Designing a minibinder against the phosphate-binding protein PstS

How can one small protein satisfy a surface that mixes strand backbone, oily side chains and charges of both signs? That is the problem posed by this site on PstS, a periplasmic phosphate-binding protein of Enterobacteriaceae. All structures and effects on binding here come from a computer model, not from measurement.

Target sequence: MIYTPFAREAFVFIVNADNPVNSLTEQQVRDIFSGAITNWRTVGGNDQEIQTWQRPEDSGSQTVMQSQVMKNVRMISPQETEVASMMEGMIKVVAEYRNTNNAIGYTFRYYATQMNDDKNIKLLAINGIAPTAENIRNGKYPYIVDAFMVTRENTTSETQKIVGVVFNAAGTEFGGRCRLCPDV

Starting binder, 65 residues: ELLRFLDKDFFYQDPDGRIYFAIDAPDIDADEIERKADSGQFEAFGPILREVAKTIREIREERKQ

Predicted structure:
């Protein structure tokens, strides 16, 4: 089996653009989503209760949240109304929860940059490292998701054409050149 | 475990969140790929997988001619 990397994506935390918090440590993220930190003032923000939003248990976002962010730390059990079943819904609740600017959610960077035309959200830095294309490419941003194509060693012309489509689409969909394309 | 999914499914996400696409699997179902992309199962990779499904259909349609 040949494992060919074709994309590297960031898993990001989003808040309302008017929330004064711009960065969290990895421990602060865990403490927020475990319920150990419940007020934005504890992390340098306003005196407001934090409203956490989660993705469904079976989503790829939730798998990343458990494995890379929370690890062995248990997440808050969300109310049904605190689960965004669609990724567009996650962006909307963070953008439009304007009574207190107190929501935090998570998504892949692709959704946060491609589906947020009104710019009512911002992406948090983690450990002071913003999830920019450069910080994703060089590995400074901590929450990275790698994607691979898996092929057998003797590939067909059909498979090679599909590989080319994946590389071309990955370069387009993730902000330009493929981050993990092999050097040929 | 990964080999089992690659023989039966197109897509696998490991416990660390890494994503794998078995594009050399026989009998890849382009309609199933597109349905899963439309439901959001592929997350940020949905648009890429829609292009893969289109390419598979084009290749198979040309082979019928």
């Amino acid at each position: 089996m040949i494992y060919t990397p074709f994309a590297r994506e960031a898993f990001v935390f989003i808040v309302n653009a008017d929330n004064p918090v711009n960065s969290l440590t990895e421990q602060q993220v865990r403490d927020i989503f475990s319920g150990a930190i419940t007020n934005w003032r504890t992390v340098g923000g306003n005196d407001q209760e934090i409203q956490t939003w989660q993705r469904p248990e079976d989503s790829g976002s939730q798998t990343v949240m458990q494995s890379q962010v929370m690890k062995n730390v248990r997440m808050i059990s969300p109310q049904e109304t605190e689960v965004a079943s669609m990724m567009e819904g996650m962006i909307k609740v963070v953008a439009e929860y304007r009574n207190t600017n107190n929501a935090i959610g998570y998504t892949f960077r692709y959704y946060a940059t491609q589906m947020n035309d009104d710019k009512n959200i911002k992406l948090l830095a983690i450990n002071g490292i913003a999830p920019t294309a450069e910080n994703i490419r060089n590995g400074k941003y901590p929450y990275i998701v790698d994607a691979f194509m898996v092929t057998r060693e003797n590939t067909t012309s059909e498979t090679q054409k599909i590989v080319g489509v994946v590389f071309n689409a990955a370069g387009t969909e993730f902000g330009g050149r493929c981050r993990l394309c092999p050097d040929v | 475990e990964l080999l089992r999914f690659l023989d039966k499914d197109f897509f696998y996400q490991d416990p660390d969140g890494r994503i794998y696409f078995a594009i050399d699997a026989p009998d890849i179902d382009a309609d199933e790929i597109e349905r899963k992309a439309d439901s959001g199962q592929f997350e940020a990779f949905g648009p890429i997988l829609r292009e893969v499904a289109k390419t598979i259909r084009e290749i198979r349609e040309e082979r019928k001619q």

Each design changes binder residues in the baseline, the best design so far.

Is lysine in place of Glu51 expected to increase affinity? No; essentially no change is expected, so the baseline stays. On the binder's third helix, glutamate only grazes the target's Val165, whereas lysine forms a salt bridge with the target's Glu173. Exposed charge pairs often gain little over contact with water, which may apply here.

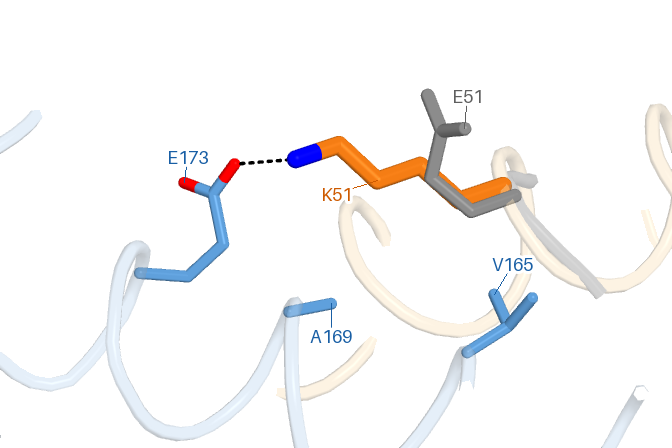
Lysine in place of Glu51 near the target's Glu173, with old side chains gray, new ones orange and target residues blue. The close-ups each come from a single predicted structure, whose polar contacts are dashed; the discussion ignores those that don't recur across predictions.

How do glutamate in place of Leu3 and asparagine in place of Arg18 affect the bound state? It is predicted to be stabilised, and both carry forward. Position 3, in the first helix, loosens its contact with the target's Met1. On the second strand, position 18 trades packing on the target's Phe148 for a backbone hydrogen bond to its Asp146. That bond may secure the strand, though neither change is tested alone.

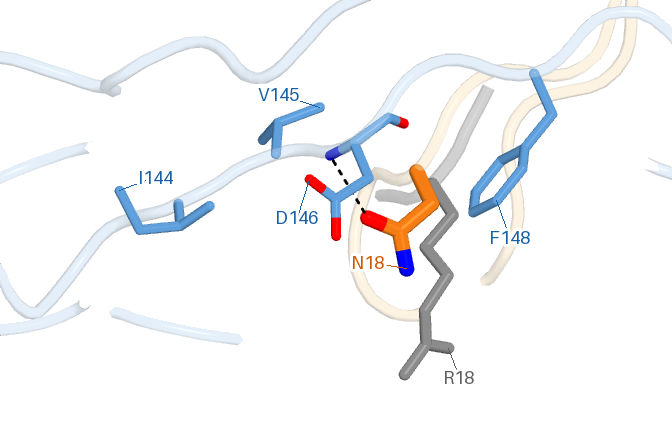
Asparagine in place of Arg18, by the target's Asp146 and Phe148.

Where should methionine in place of Ile23, with lysine in place of Ala25, rank? About level in predicted binding, leaving the baseline as it is. In this loop, methionine keeps the target's Met149 and Ile162 and the backbone bond to its Val150, which apparently suffices. Lysine gives up alanine's contacts with the target's Glu158 and Thr159.

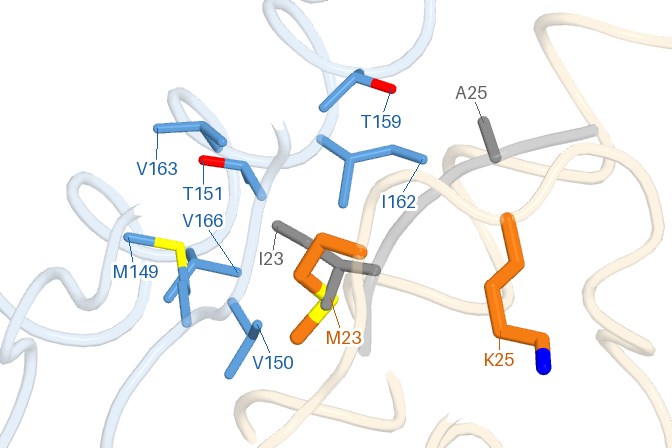
Methionine in place of Ile23 and lysine in place of Ala25, near the target's Met149, Thr159 and Ile162.

Would asparagine in place of Ile23 hurt the binder's grip? Yes, weaker binding is predicted, and it is dropped. Isoleucine nestles among the target's Met149, Thr151, Ile162 and Val163 and bonds to its Val150 backbone; asparagine exchanges all this for Thr159. A polar amide probably suits this oily patch poorly.

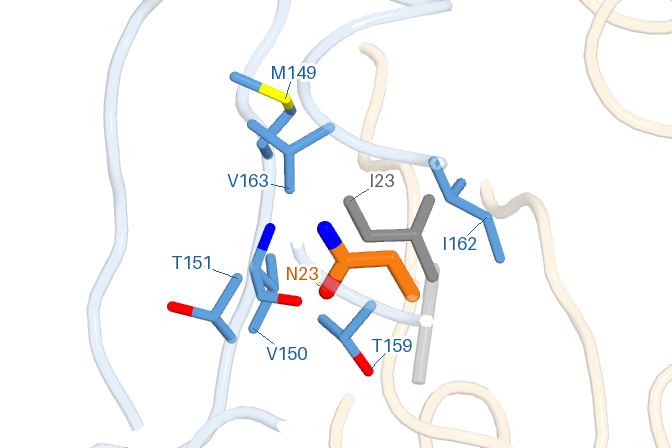
Asparagine in place of Ile23, by the target's Met149, Thr159 and Ile162.

Is binding gained or reduced with leucine in place of Glu3, aspartate in place of Tyr12, alanine in place of Pro15 and arginine in place of Asn18? Reduced, by prediction, so none is kept. Backbone bonds to the target's Asp146 and Ser67 disappear at positions 18 and 15, while position 12 has no lasting contact either way. Undoing the earlier gain at positions 3 and 18 may contribute.

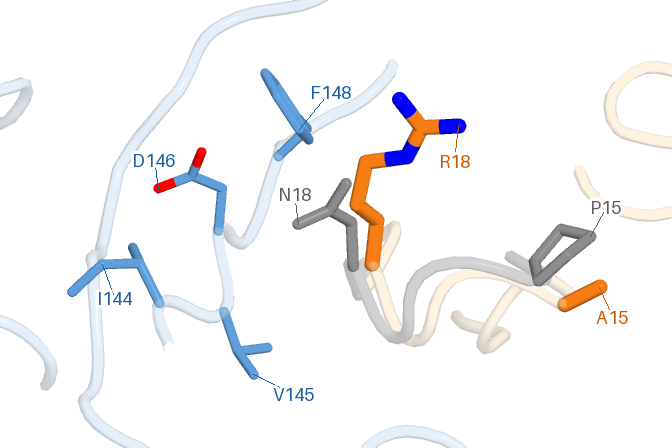
Arginine in place of Asn18 and alanine in place of Pro15, with the target's Asp146 and Phe148.

In what direction would aspartate in place of Gln13 and arginine in place of Asn18 move binding? Sharply downward, the model predicts, and both are discarded. The bond to the target's Asp146 goes again. On the first strand, the shorter aspartate also loses glutamine's hydrogen bond to the target's Gly60 and its packing on Thr63, plausibly deepening the fall.

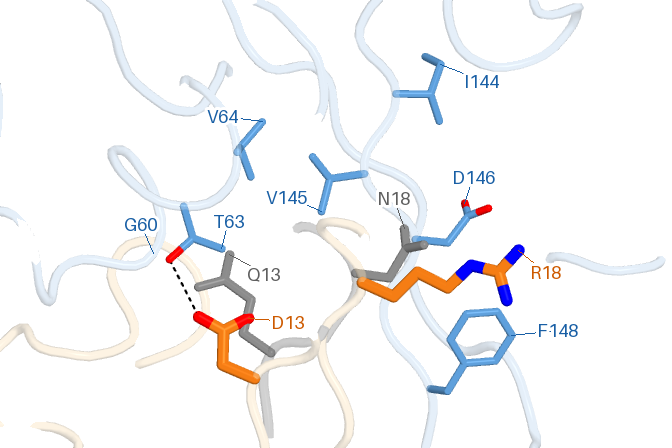
Aspartate in place of Gln13 and arginine in place of Asn18, near the target's Gly60, Thr63 and Asp146.

Are aspartate in place of Ala22 and glutamate in place of Gly46 expected to increase affinity? Yes, an increase is expected, and this becomes the baseline. From the second strand, Asp22 takes over the binder's Asp7 salt bridge to the target's Arg152. On the third helix, Glu46 hydrogen-bonds to the target's Tyr111, where glycine had no steady contact. Either could be responsible.

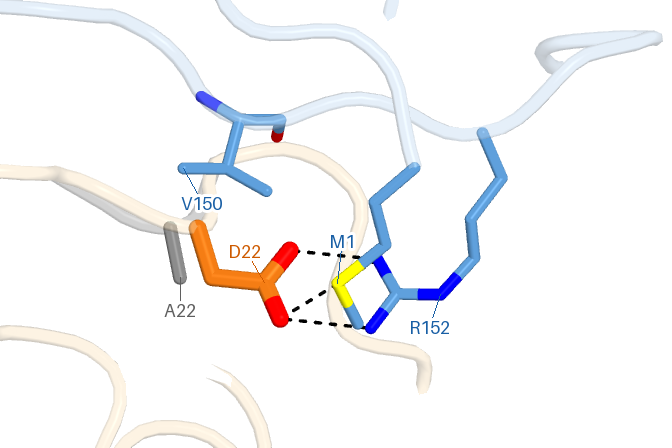
Aspartate in place of Ala22, by the target's Val150 and Arg152.

What does glutamine in place of Thr55 do to the bound state? It is predicted to stabilise it, and is kept. Both residues rest on the target's Val165, so direct contacts hardly explain the gain. The binder's Phe21 and Val52 now reach the target's Val166, hinting that the third helix settles differently.

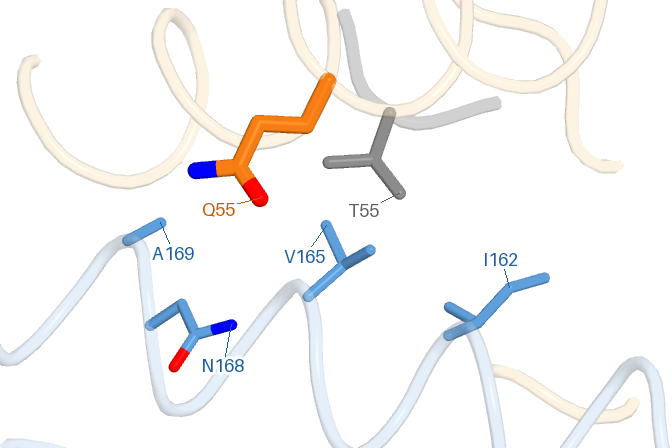
Glutamine in place of Thr55, near the target's Val165.

How should a design rank with aspartate in place of Glu3, alanine in place of Ile19, histidine in place of Tyr20 and alanine in place of Ile48? Below the baseline in predicted binding, so it is set aside. Ala19 preserves the strand pairing, but positions 3 and 20 lose the target's Met1 and Val150. On the third helix, Ala48 keeps the target's Phe6 while losing Ala169, Ala170 and Phe174. Thinner hydrophobic packing is a likely cause.

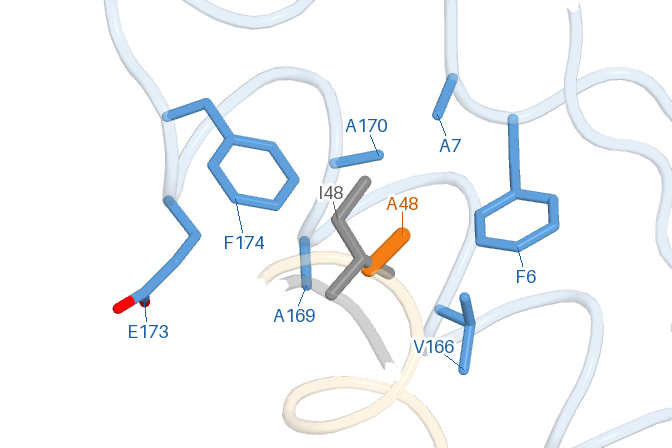
Alanine in place of Ile48, by the target's Phe6, Ala170 and Phe174.

Would tyrosine in place of Gly17 and aspartate in place of Ile59 hurt the grip? Yes, binding is predicted to weaken, and the baseline stands. Tyrosine, starting the second strand, adds packing on the target's Thr63, Val64 and Phe108, but may strain a backbone suited to glycine. Asp59, on the third helix, pairs with the target's Lys161 yet sits near its like-charged Glu158.

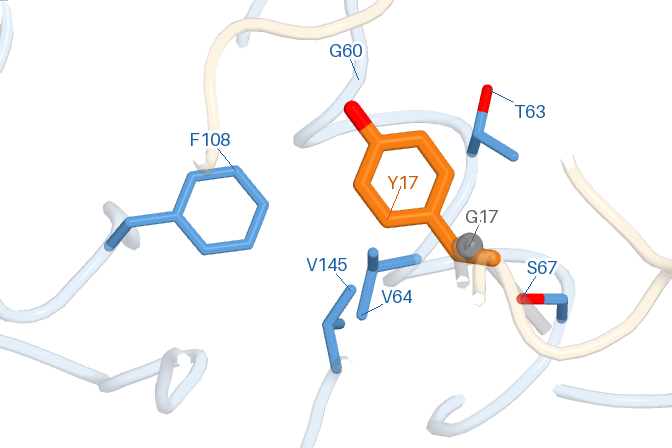
Tyrosine in place of Gly17, near the target's Thr63, Val64 and Phe108.

Is binding gained or reduced with asparagine in place of Asp14, alanine in place of Gly40, isoleucine in place of Gln41 and methionine in place of Phe45? A reduction is predicted, and none carries forward. Position 14 stays marginal. In the loop before the third helix, Ile41 gains the target's Met87 and Phe108, but Ala40 loses the backbone bond to its Gly60. Met45 abandons phenylalanine's broad contact with the target's strands for Phe6. The whole binder shifts, obscuring individual effects.

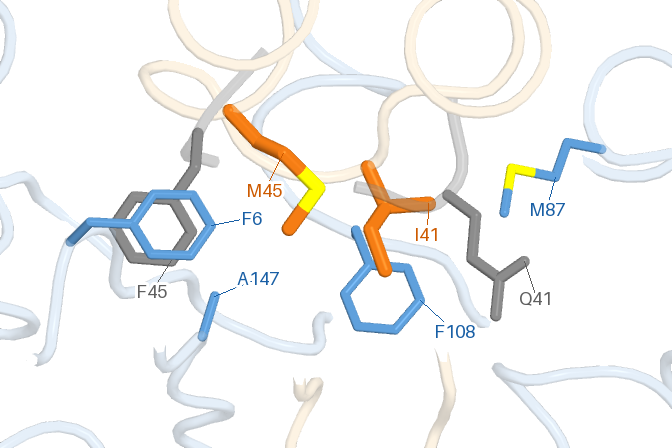
Methionine in place of Phe45 and isoleucine in place of Gln41, near the target's Phe6 and Phe108, with the old binder overlaid on the new pose.

Which way would binding move with threonine in place of Glu3, leucine in place of Ile23, asparagine in place of Gln41 and arginine in place of Gln55? Downward in the model, so the baseline holds. Leu23 keeps most of its packing, Asn41 remains peripheral, and Arg55 adds a hydrogen bond to the target's Asn168. However, the first helix loses the target's Met1, Tyr3 and Val150, and Asp22 loses its salt bridge, perhaps outweighing that addition.

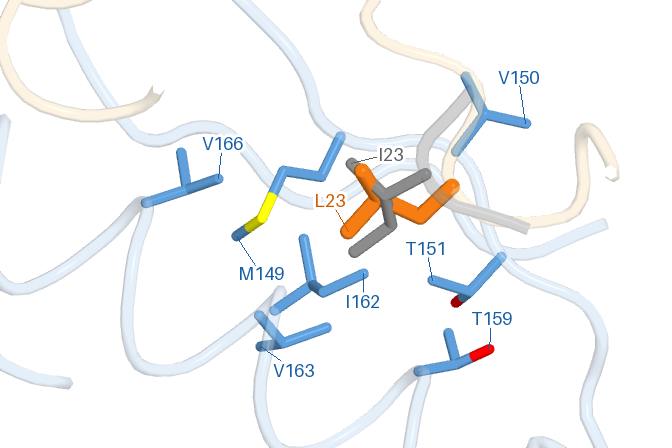
Leucine in place of Ile23, by the target's Met149, Ile162 and Val163.

Are alanine in place of Asp22 and methionine in place of Ile59 expected to increase affinity? No; little change is expected, and neither is adopted. Position 59 touches the target only lightly either way. Alanine removes the salt bridge to the target's Arg152, suggesting that this bridge is dispensable unless methionine compensates.

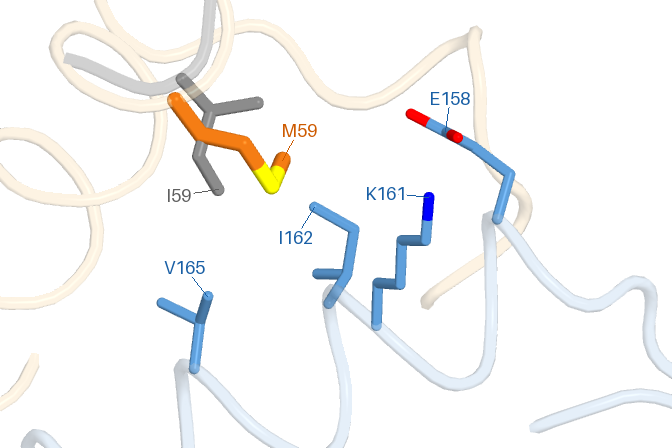
Methionine in place of Ile59, near the target's Glu158 and Ile162.

How do leucine in place of Ala44 and isoleucine in place of Arg63 affect the bound state? It is predicted to be strongly destabilised, and both are dropped. Leucine reaches the target's Tyr111 and Phe174, but neighbouring binder residues lose the target's Gly60, Phe108 and Ala7, suggesting a crowded loop. Near the binder's end, isoleucine also forfeits a salt bridge to the target's Glu158.

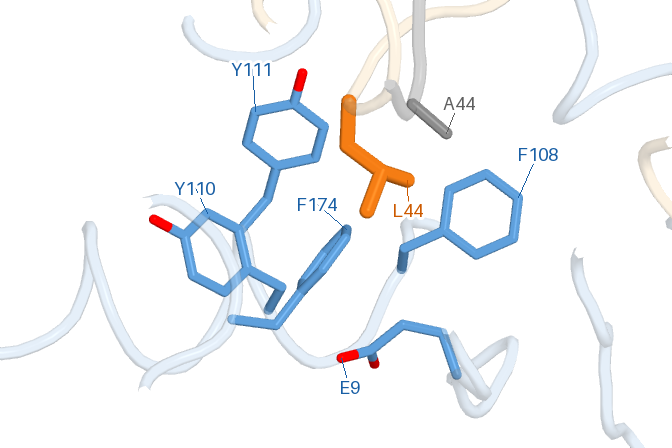
Leucine in place of Ala44, by the target's Phe108, Tyr111 and Phe174, with the old binder overlaid on the new pose.

Where should a design rank with glutamate in place of both Asp7 and Pro15, tryptophan in place of Tyr20 and isoleucine in place of Phe21? Above the baseline in predicted binding, and all four carry forward. Position 7 stays clear of the target, and the backbone bonds at 15 and 21 persist. Trp20 keeps the target's Phe148 and Val150 but loses Tyr3, while Ile21 loses Val166. The binder's Asp24 gains a hydrogen bond to the target's Thr155, but the contacts offer no clear explanation.

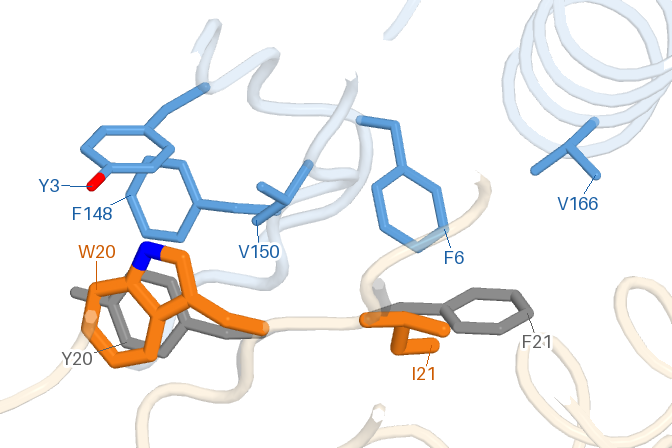
Tryptophan in place of Tyr20 and isoleucine in place of Phe21, near the target's Phe148 and Val150.

Would tyrosine in place of Trp20 and alanine in place of Gln55 hurt the grip? No, predicted binding holds about steady, and the baseline stays. They retain the target's Phe148 and Val165 respectively, while losing Val150 and Val166. Neither larger side chain seems essential in this setting.

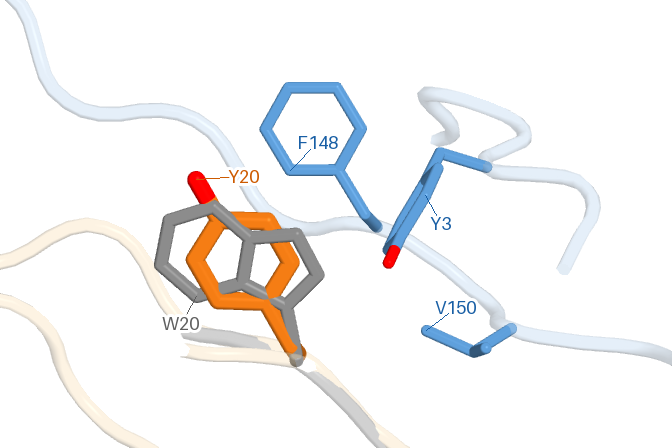
Tyrosine in place of Trp20, by the target's Phe148 and Val150.

Is binding gained or reduced with glutamate in place of Ile19 and leucine in place of Asp24? Reduced, according to the model, so neither is kept. Glu19 maintains strand pairing but stops packing on the target's Ala147. In the loop, leucine cannot reproduce aspartate's hydrogen bonds to the target's Thr155, Thr159 and Arg152 backbone. Either mismatch could account for the decline.

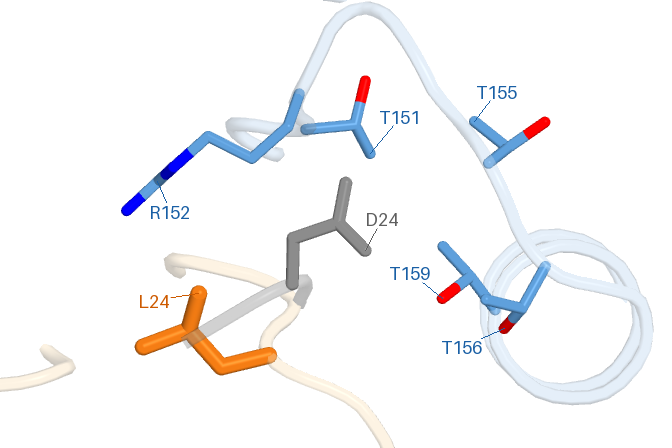
Leucine in place of Asp24, near the target's Arg152, Thr155 and Thr159.

The best design overall is the one that introduces Glu7, Glu15, Trp20 and Ile21, inheriting Glu3, Asn18, Asp22, Glu46 and Gln55. It is predicted to bind far better than the start, with a confidently modelled interface.

Its sequence: ELERFLEKDFFYQDEDGNIWIDIDAPDIDADEIERKADSGQFEAFEPILREVAKQIREIREERKQ

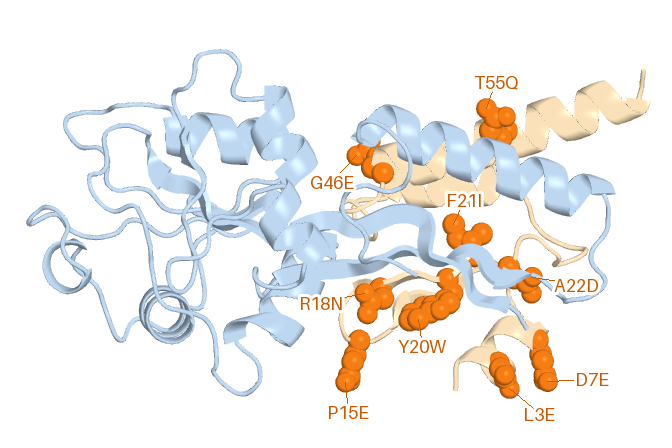
The final complex, with the target pale blue, the binder pale orange and side chains that differ from the start as orange spheres.

The predictions favor a binder whose residues 19 to 23 pair with the backbone of the target's Asp146, Phe148 and Val150. The clearest side-chain preference is for a hydrophobic residue at binder position 23. Grouped changes also point to an aromatic at 20, substantial nonpolar residues at 19, 45 and 48, and hydrogen bonds from Asn18, Asp24 and Glu46. Glutamine improves on threonine at 55, though alanine appears tolerable. The predictions argue against asparagine at 23 and, less certainly, against aspartate at 13 or 59, bulk at 17 or 44, and losing Gly40 or Arg63. An added salt bridge alone is no assurance of better predicted binding.